# Mutating a nanobody against a DUF3293 protein

The target is a DUF3293 domain-containing protein from an unclassified Thioalkalivibrio.

Target sequence: MLLRIGQRDPRLEAAVQAQGVKQASLLTAWNPRSDPLPEPENRARQARLERELAQAGWRCWPTVHRDPAGRWADEPGCCVLGMGAAELDTWMVGFDQNAAVVIEPPGTPRLVWHPALRSAG

Starting nanobody: QVQLVESGGGVVQAGGSLRLSCAASGSTSRISIMAWYRQAPGNVRRLVAAIDVRSDLTNYEDSVRGRFTISRDNAENTVSLQMNSLKPEDTAIYYCNVLYSDSWNPNTGRSWGQGTQVTVSS

The two are predicted to dock like this:
């Protein structure tokens, strides 16, 4: 499913609600800390994320994440059903992602920053 | 590592505006995030706004959302904070900060500017 980051997607909202969960998260392993990597390395990282999510009992749908402004290339990712901001911190830390998205239908998706960015000394 | 120079601080009446600027020089290619933090007397530094240098995605502290705008000029490695509708509780030293893509260590994975005072009088 192709998703435009920062925008509502009625298909995604309906699908999440149909699963009986009140939230989901968009997560990727691509380009850690926004540092571009070669595609084979990014594919290996994404495969590892998906395996670890499954091993932890999360159900995921494959997604493609698009910048509506065209400033960066489409990135593979996943929609993690039932995952909210509290759980998402662990996965952002584990995969070195600056930010991820929480969806709580109905409404505009919320950007969640890596924990190290929210408070610094 | 980079050197950060802030400018634009000062004294302004409540309801007024200020624009802060921070220029980064040195080894800027590994910058991942550019941010503004602030520290009021007796408090810790707290995030005000951040921008990801690759995606231009931004985030704001709730109390400034809709009043402050973070932006950057990629060509000059400059981050700015437009502060509108200023309130006395916005009074603080404002610090420019960068996070590097190769470290999340809070002591060595960041660089800080010297700070610029913003004072909002009622």
């Amino acid at each position: 499913m192709l998703l435009r980051i920062g925008q509502r997607d009625p298909r995604l909202e309906a699908a999440v609600q149909a699963q009986g969960v009140k939230q989901a998260s968009l997560l990727t392993a691509w380009n850690p800390r926004s540092d571009p990597l070669p595609e084979p390395e990014n594919r290996a990282r994404q495969a590892r994320l998906e395996r670890e999510l499954a091993q932890a009992g999360w159900r995921c749908w494959p997604t493609v994440h698009r910048d509506p402004a065209g400033r960066w290339a489409d990135e593979p990712g996943c929609c993690v059903l039932g995952m909210g901001a509290a759980e998402l911190d662990t996965w952002m830390v584990g995969f070195d992602q600056n930010a991820a998205v929480v969806i709580e239908p109905p409404g505009t998706p919320r950007l969640v920053w890596h924990p190290a960015l929210r408070s610094a000394g | 590592q980079v050197q950060l120079v802030e400018s634009g601080g000062g004294v302004v009446q409540a309801g007024g505006s200020l624009r802060l600027s921070c220029a980064a020089s040195g080894s800027t290619s590994r910058i991942s995030i550019m941010a503004w933090y602030r520290q009021a007397p007796g408090n810790v530094r707290r995030l005000v706004a951040a921008i990801d240098v690759r995606s231009d995605l931004t985030n704001y502290e709730d109390s400034v959302r809709g009043r402050f705008t973070i932006s950057r000029d990629n060509a000059e490695n400059t981050v700015s904070l437009q502060m509108n509708s200023l309130k006395p509780e916005d009074t603080a030293i404002y610090y420019c900060n960068v996070l590097y893509s190769d470290s999340w260590n809070p002591n060595t994975g960041r660089s800080w500017g010297q700070g610029t005072q913003v004072t909002v009088s009622s």

Every structure and binding outcome here is a prediction from a modeled interface, and none is measured.

## Variant 1

Two mutations alter the nanobody's CDR3: S to G at position 101 and W to L at position 104. The backbone of S101 hydrogen bonds to target R33, while W104 rests against target R33, N98, H114, A116 and L117.

The variant is predicted to bind worse, so the starting design remains the current lead. It finds no reliable placement on the target. Glycine may loosen the loop, but the two effects cannot be separated.

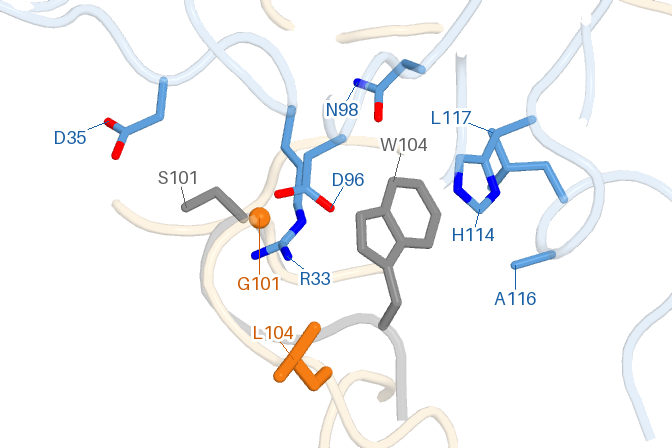
W to L at position 104 and S to G at position 101 are overlaid on the earlier pose, with old side chains gray, new ones orange, and target residues including R33, N98 and L117 blue. In every panel, a dashed line is a polar contact in that particular model; the discussion ignores those that don't recur across predictions.

## Variant 2

This variant combines N to F at position 59, in CDR2, with S to D at position 101. N59 lies against target W113, and S101 makes its backbone hydrogen bond to target R33.

The pair is computed to be unfavorable and is dropped. The modeled complex is too uncertain to show whether phenylalanine stacks on the target tryptophan, and either mutation could be responsible.

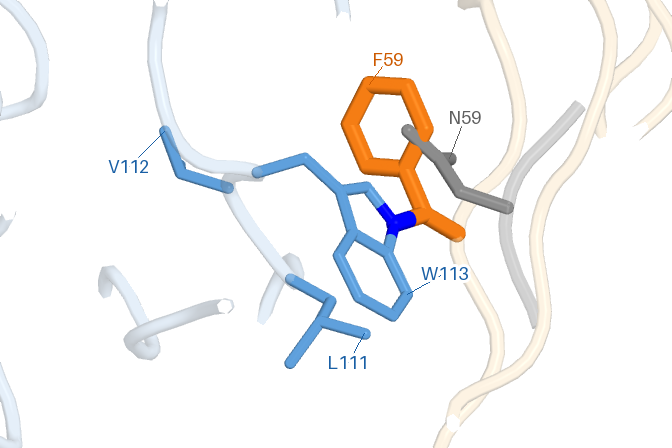
N to F at position 59 is shown beside target L111, V112 and W113.

## Variant 3

CDR3 receives Y to T at position 100, W to R at position 104 and R to Q at position 110. Y100 only grazes target R33, W104 reaches from target R33 to L117, and the nanobody's R110 hydrogen bonds to the backbone of target A116.

This variant is expected to be a weaker binder and is set aside. No dependable pose emerges. The new arginine might repel target R33, or the shorter glutamine might fall short of target A116.

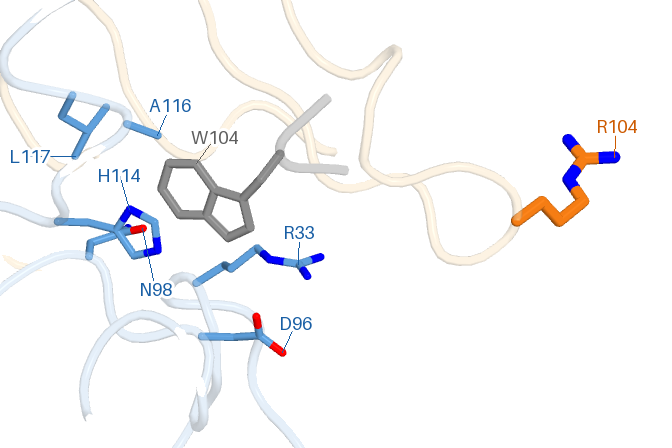
W to R at position 104 is overlaid on the earlier pose, near target R33, N98, H114 and L117.

## Variant 4

The only mutation is R to T at position 54, in CDR2. The arginine leans on target S34 and hydrogen bonds to its backbone.

By the model, the variant is less likely to bind, and R54 stays. Its placement is uncertain, but a short, branched threonine probably cannot reach the target loop as a long, flexible arginine does.

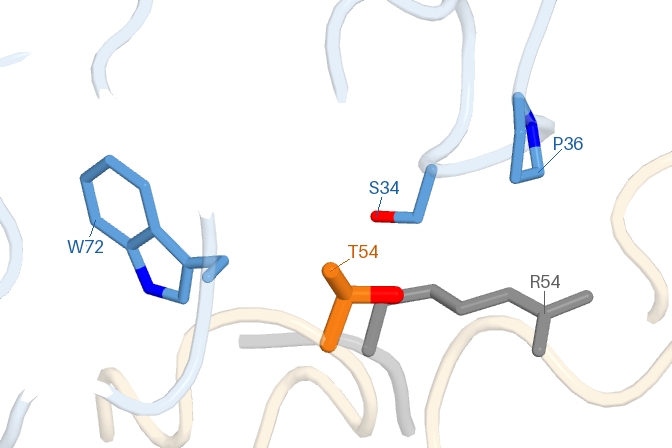
R to T at position 54 appears with target S34, P36 and W72.

## Variant 5

Here T to I at position 58 accompanies W to V at position 104. T58 has only faint contact with target L111 and W113, whereas W104 covers target R33, N98, H114, A116 and L117.

Predicted binding is about the same, and the current lead is retained. I58 remains peripheral, and V104 merely brushes target R33. Nanobody S101 now meets target D35, the backbone of S103 bonds to target R33, and S55 moves its backbone hydrogen bond from target R71 to W72. The tryptophan seems dispensable despite its broad contact, perhaps because neighboring residues compensate.

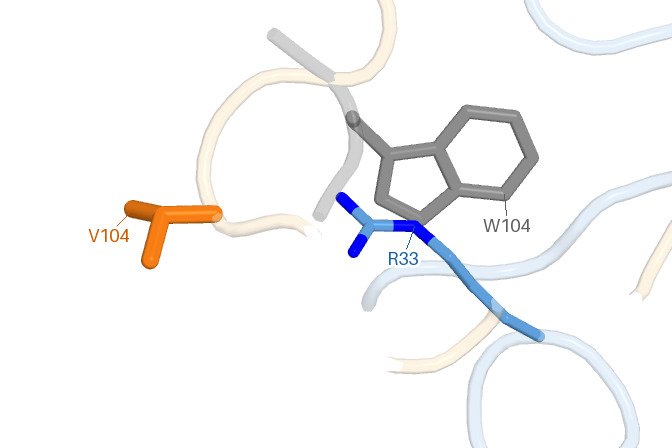
W to V at position 104 is shown near target R33, with the old nanobody overlaid on the new pose.

## Variant 6

The mutation is Y to H at position 100, where tyrosine sits at the edge of the interface, just within reach of target R33.

The change is computed to be roughly neutral and is not kept. H100 has no consistent target contact, although nanobody R30 gains a salt bridge with target D35. Exchanging one ring for another probably matters little at such a marginal site.

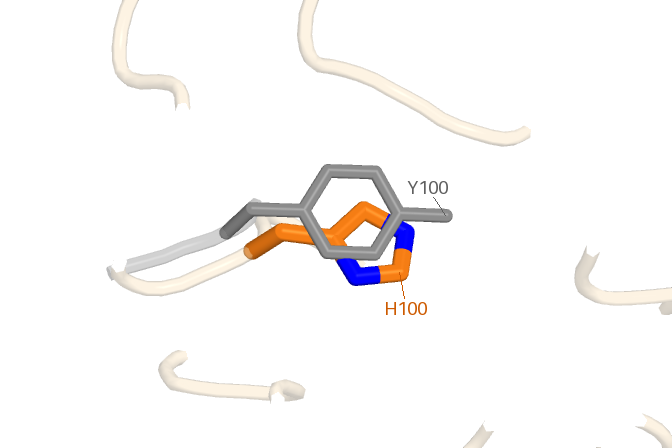
Y to H at position 100 is shown with no target residue close enough to draw.

## Variant 7

This variant carries S to A at position 32, D to E at position 52 and D to S at position 102. S32, in CDR1, hydrogen bonds to target N98 and the backbone of target R33. D52, in CDR2, bonds to target S34 and N98, while D102, in CDR3, grazes target R33.

It is predicted to bind about as well as the current lead, which stays. All three new residues make only light contact, and nanobody R54 loses its hold on target S34. Meanwhile, nanobody A35 and L47 settle against target W113, and the R54 backbone bonds to target R71. These gains may offset the lost hydrogen bonds.

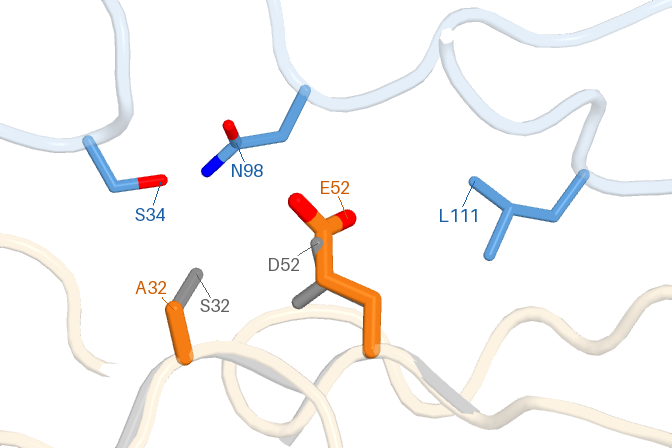
D to E at position 52 and S to A at position 32 appear with target S34, N98 and L111, with the old nanobody overlaid on the new pose.

## Variant 8

S to D at position 101 now appears alone. The serine contacts target R33 through a backbone hydrogen bond.

The mutation is predicted to destabilize the complex and is discarded. No trustworthy pose is found. Aspartate could in principle pair with target R33, but target D35 is also nearby and may repel it. This mutation could be enough to explain variant 2.

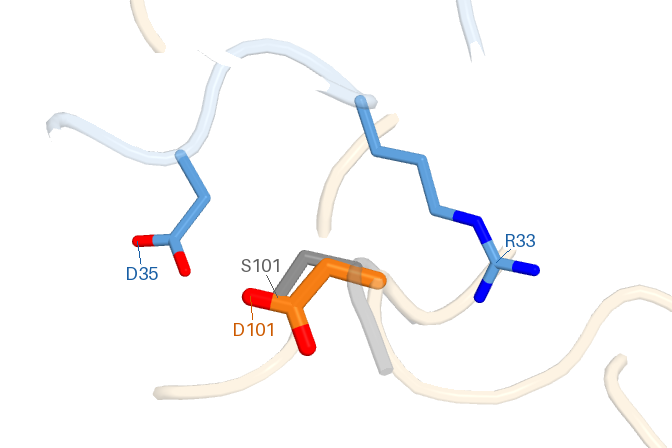
S to D at position 101 is drawn with target R33 and D35.

## Variant 9

In CDR1, the mutation is I to T at position 33. The isoleucine nestles against target N98, W113 and L117.

A weaker binder is expected, so I33 is retained. The model cannot place the variant with confidence. Threonine is smaller and more polar, and probably suits the hydrophobic surface of target W113 and L117 less well.

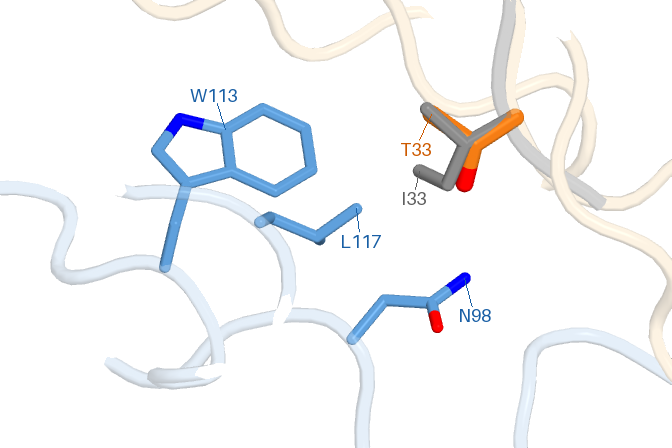
I to T at position 33 is overlaid on the earlier pose beside target N98, W113 and L117.

## Variant 10

D to Q at position 56, in CDR2, is paired with W to P at position 104. D56 lies against target R71, and W104 spreads over target R33, N98, H114, A116 and L117.

The variant is predicted to bind better and becomes the current lead. Q56 still rests on target R71, while P104 only skims target R33. The backbone of nanobody S103 gains a hydrogen bond to target R33, and that of S55 loses one to target R71. Both shifts also occur in variant 5, so they do not explain the gain by themselves. Proline may steady CDR3, but glutamine could equally contribute.

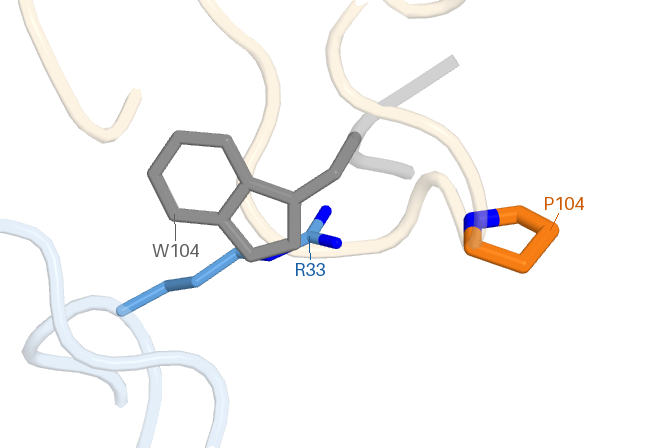
W to P at position 104 is shown near target R33, with the old nanobody overlaid on the new pose.

## Variant 11

The single mutation is N to E at position 59, where asparagine sits against W113 on a target strand.

This substitution is computed to be unfavorable, leaving the current lead unchanged. No reliable pose is available to explain it. With CDR2 in its present form, a charge beside the target's hydrophobic strand may lose contact with water without adequate compensation.

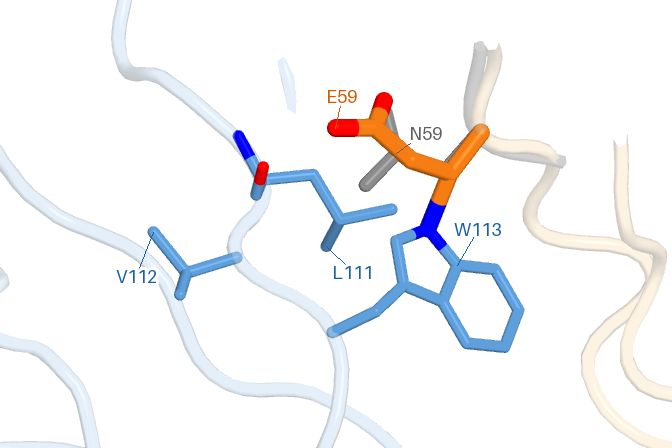
N to E at position 59 appears beside target L111, V112 and W113.

## Variant 12

The mutations are I to T at position 33, Q to E at position 56 and N to M at position 59. I33 contacts target N98, W113 and L117, Q56 contacts target R71, and N59 contacts target W113.

Together they make binding less likely, by the model, and none is kept. T33 hydrogen bonds to target N98 and still touches L117, but leaves W113. E56 forms a salt bridge with target R71, and M59 lies against target W113 and R118. Framework residues R45 and L47 lose backbone hydrogen bonds to target A120 and R118, respectively. The new polar contacts apparently do not repay the losses, in keeping with variant 9.

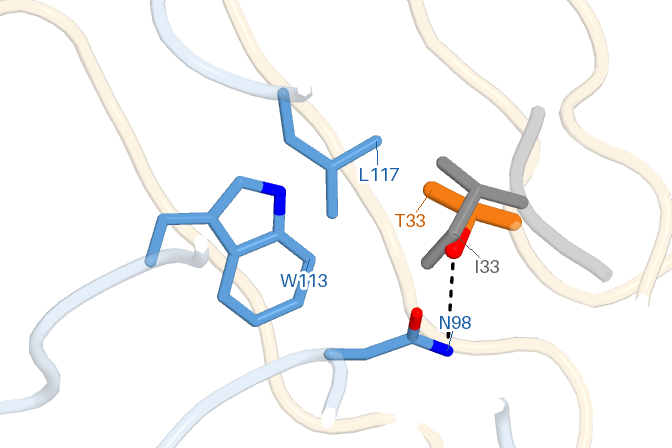
I to T at position 33 is drawn with target N98, W113 and L117.

## Variant 13

This variant joins D to S at position 52 with S to A at position 101. In the current lead, D52 hydrogen bonds to target S34 and N98, and S101 rests against target D35.

It is predicted to bind far worse and is dropped. Its position on the target is unresolved. Losing the aspartate's bonds may matter, although variant 7 tolerates that loss alongside other changes. Position 101 is also suspect, since every variant replacing its serine has fared worse.

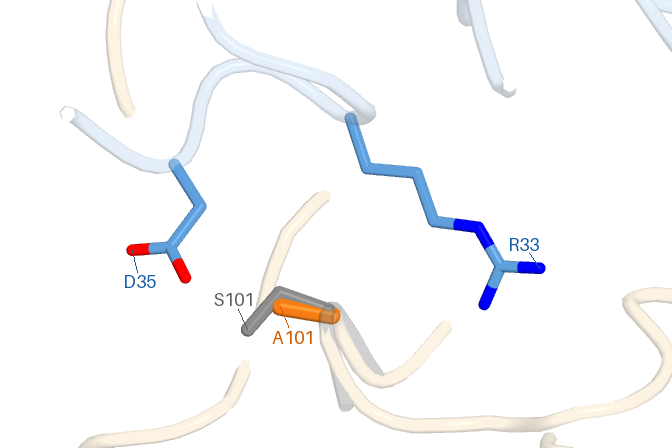
S to A at position 101 is overlaid on the earlier pose near target R33 and D35.

## Variant 14

In CDR2, the mutation is S to F at position 55. The serine sits against target W72 and hydrogen bonds to it through its own backbone.

The change is predicted to destabilize the complex greatly and is not carried forward. No convincing pose results. The space beside target W72 is probably too tight for a phenyl ring.

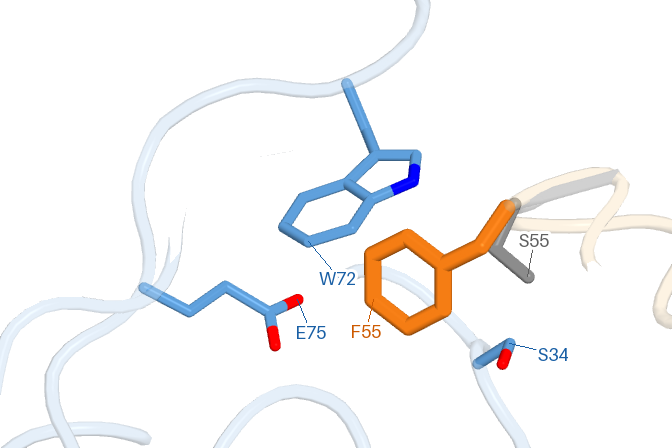
S to F at position 55 is overlaid on the earlier pose with target S34, W72 and E75.

## Variant 15

The mutation is T to F at position 58, a CDR2 residue that only brushes target L111 and W113.

This variant is expected to be a stronger binder and becomes the current lead. F58 itself hardly touches target W113. Nanobody R45 trades its backbone hydrogen bond with target A120 for packing, and L47 loses its contacts with target R118. These changes do not explain the gain, which may come indirectly from the shape of CDR2.

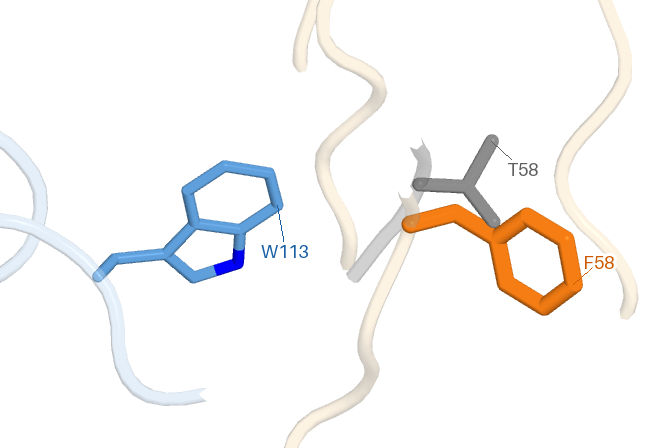
T to F at position 58 is shown with target W113.

## Variant 16

A to R at position 50 comes with P to S at position 104. A50, in CDR2, fits against target W113, and P104 lightly touches target R33.

The pair is computed to be strongly unfavorable and is discarded. R50 contacts target W113 and L117 and bonds to the L117 backbone, while S104 stays marginal. The whole pose shifts: nanobody R54 gains a salt bridge with target E75, but S32 and Y37 lose hydrogen bonds to target N98 and L117, respectively. The bulky arginine plausibly pushes the nanobody out of position, although removing the proline may also cost something.

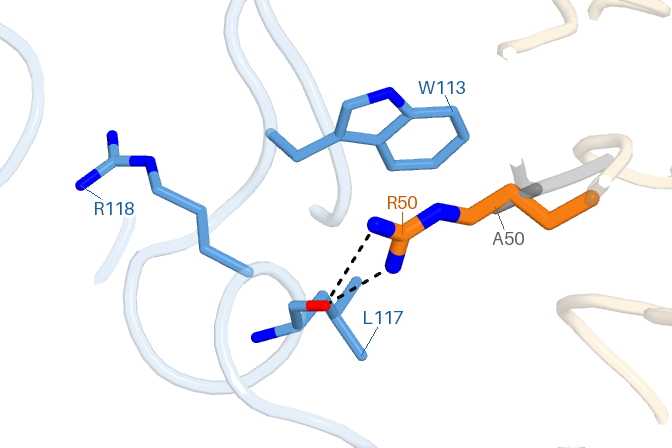
A to R at position 50 appears among target W113, L117 and R118.

## Variant 17

CDR2 receives I to T at position 51, D to G at position 52 and N to D at position 59. I51 grazes target W113. D52 bonds to target S34 and N98 and touches W113, while N59 lies along target L111 and W113 and bonds to the L111 backbone.

By the model, this variant is much less likely to bind, and the current lead stands. No dependable complex forms. Glycine removes a hydrogen-bonding side chain and may loosen the loop, but the other mutations could share the blame.

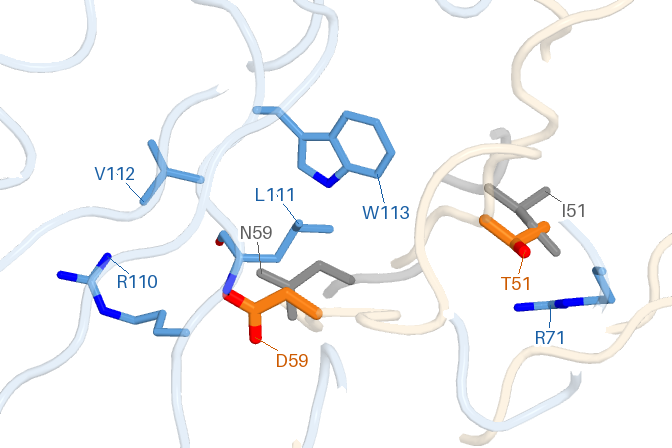
N to D at position 59 and I to T at position 51 are shown with target R71, L111 and W113.

## Variant 18

The mutations are S to P at position 55, N to E at position 59 and N to D at position 105. S55 touches target W72 and bonds to it through its backbone. N59 contacts target L111 and W113 and bonds to the L111 backbone, while N105, in CDR3, skims target R33.

The variant is predicted to bind far better and becomes the current lead. P55 rests against target R71 and W72, E59 preserves the asparagine's contacts, and D105 has no lasting target contact. Nanobody V53 now meets target W72, and R54 bonds to the backbones of target W30 and N31, although S32 loses its hydrogen bonds.

Proline may hold CDR2 in a shape that fits the target loops, but no variant isolates it. Because glutamate at position 59 is unfavorable alone in variant 11, its effect probably depends on the surrounding sequence.

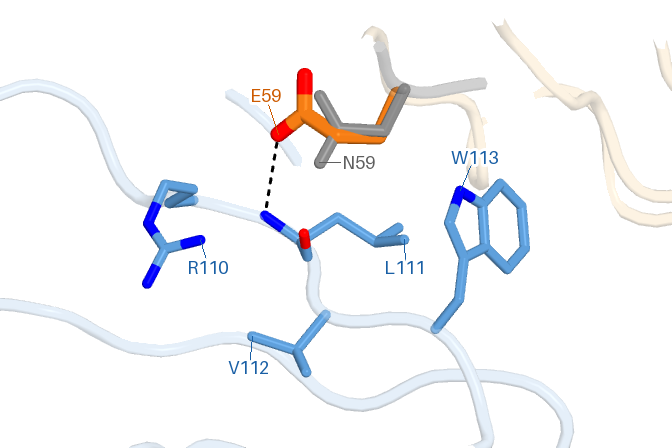
N to E at position 59 is drawn beside target R110, L111, V112 and W113.

## The resulting nanobody

Variant 18 is the best design overall and is expected to be a much stronger binder than the start. It carries S to P at position 55, D to Q at position 56, T to F at position 58, N to E at position 59, W to P at position 104 and N to D at position 105.

Final sequence: QVQLVESGGGVVQAGGSLRLSCAASGSTSRISIMAWYRQAPGNVRRLVAAIDVRPQLFEYEDSVRGRFTISRDNAENTVSLQMNSLKPEDTAIYYCNVLYSDSPDPNTGRSWGQGTQVTVSS

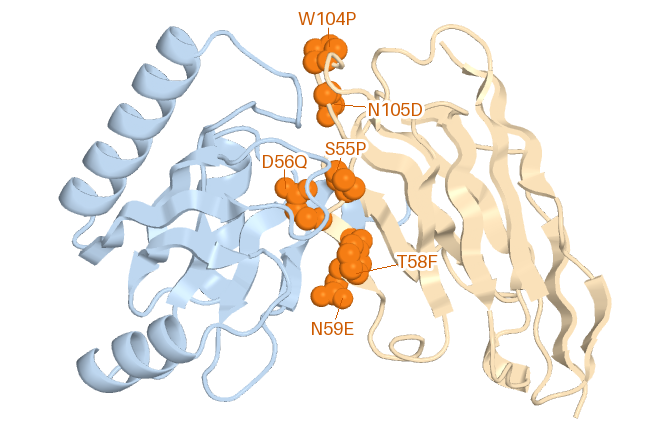
The final complex shows the target in pale blue and the nanobody in pale orange, with side chains that differ from the start as orange spheres.

## What this target wants from a binder

The predictions favor nonpolar side chains around target L111, W113 and L117. In the confidently modeled final interface, nanobody I33, L47, A50, L57 and L99 supply them. Nanobody Y37, E59 and R110 add hydrogen bonds to the target backbone in the same region.

CDR2 carries much of the rest. Its D52 bonds to target S34 and N98, and the long R54 reaches target W30, N31 and S34 while forming a salt bridge with target E75. Compact V53 and P55 fit against target W72, and Q56 now lies against target I5 and D67. Phenylalanine is favored at position 58 despite little direct contact. In CDR3, the predictions support keeping serine at position 101, whereas position 104 needs no large aromatic ring.

The predictions argue against threonine at nanobody positions 33 and 54, a bulky ring at 55, aspartate at 101 and, less certainly, a long charged side chain at 50. An added salt bridge does not reliably improve predicted binding, so each mutation is best judged by how the whole interface fits.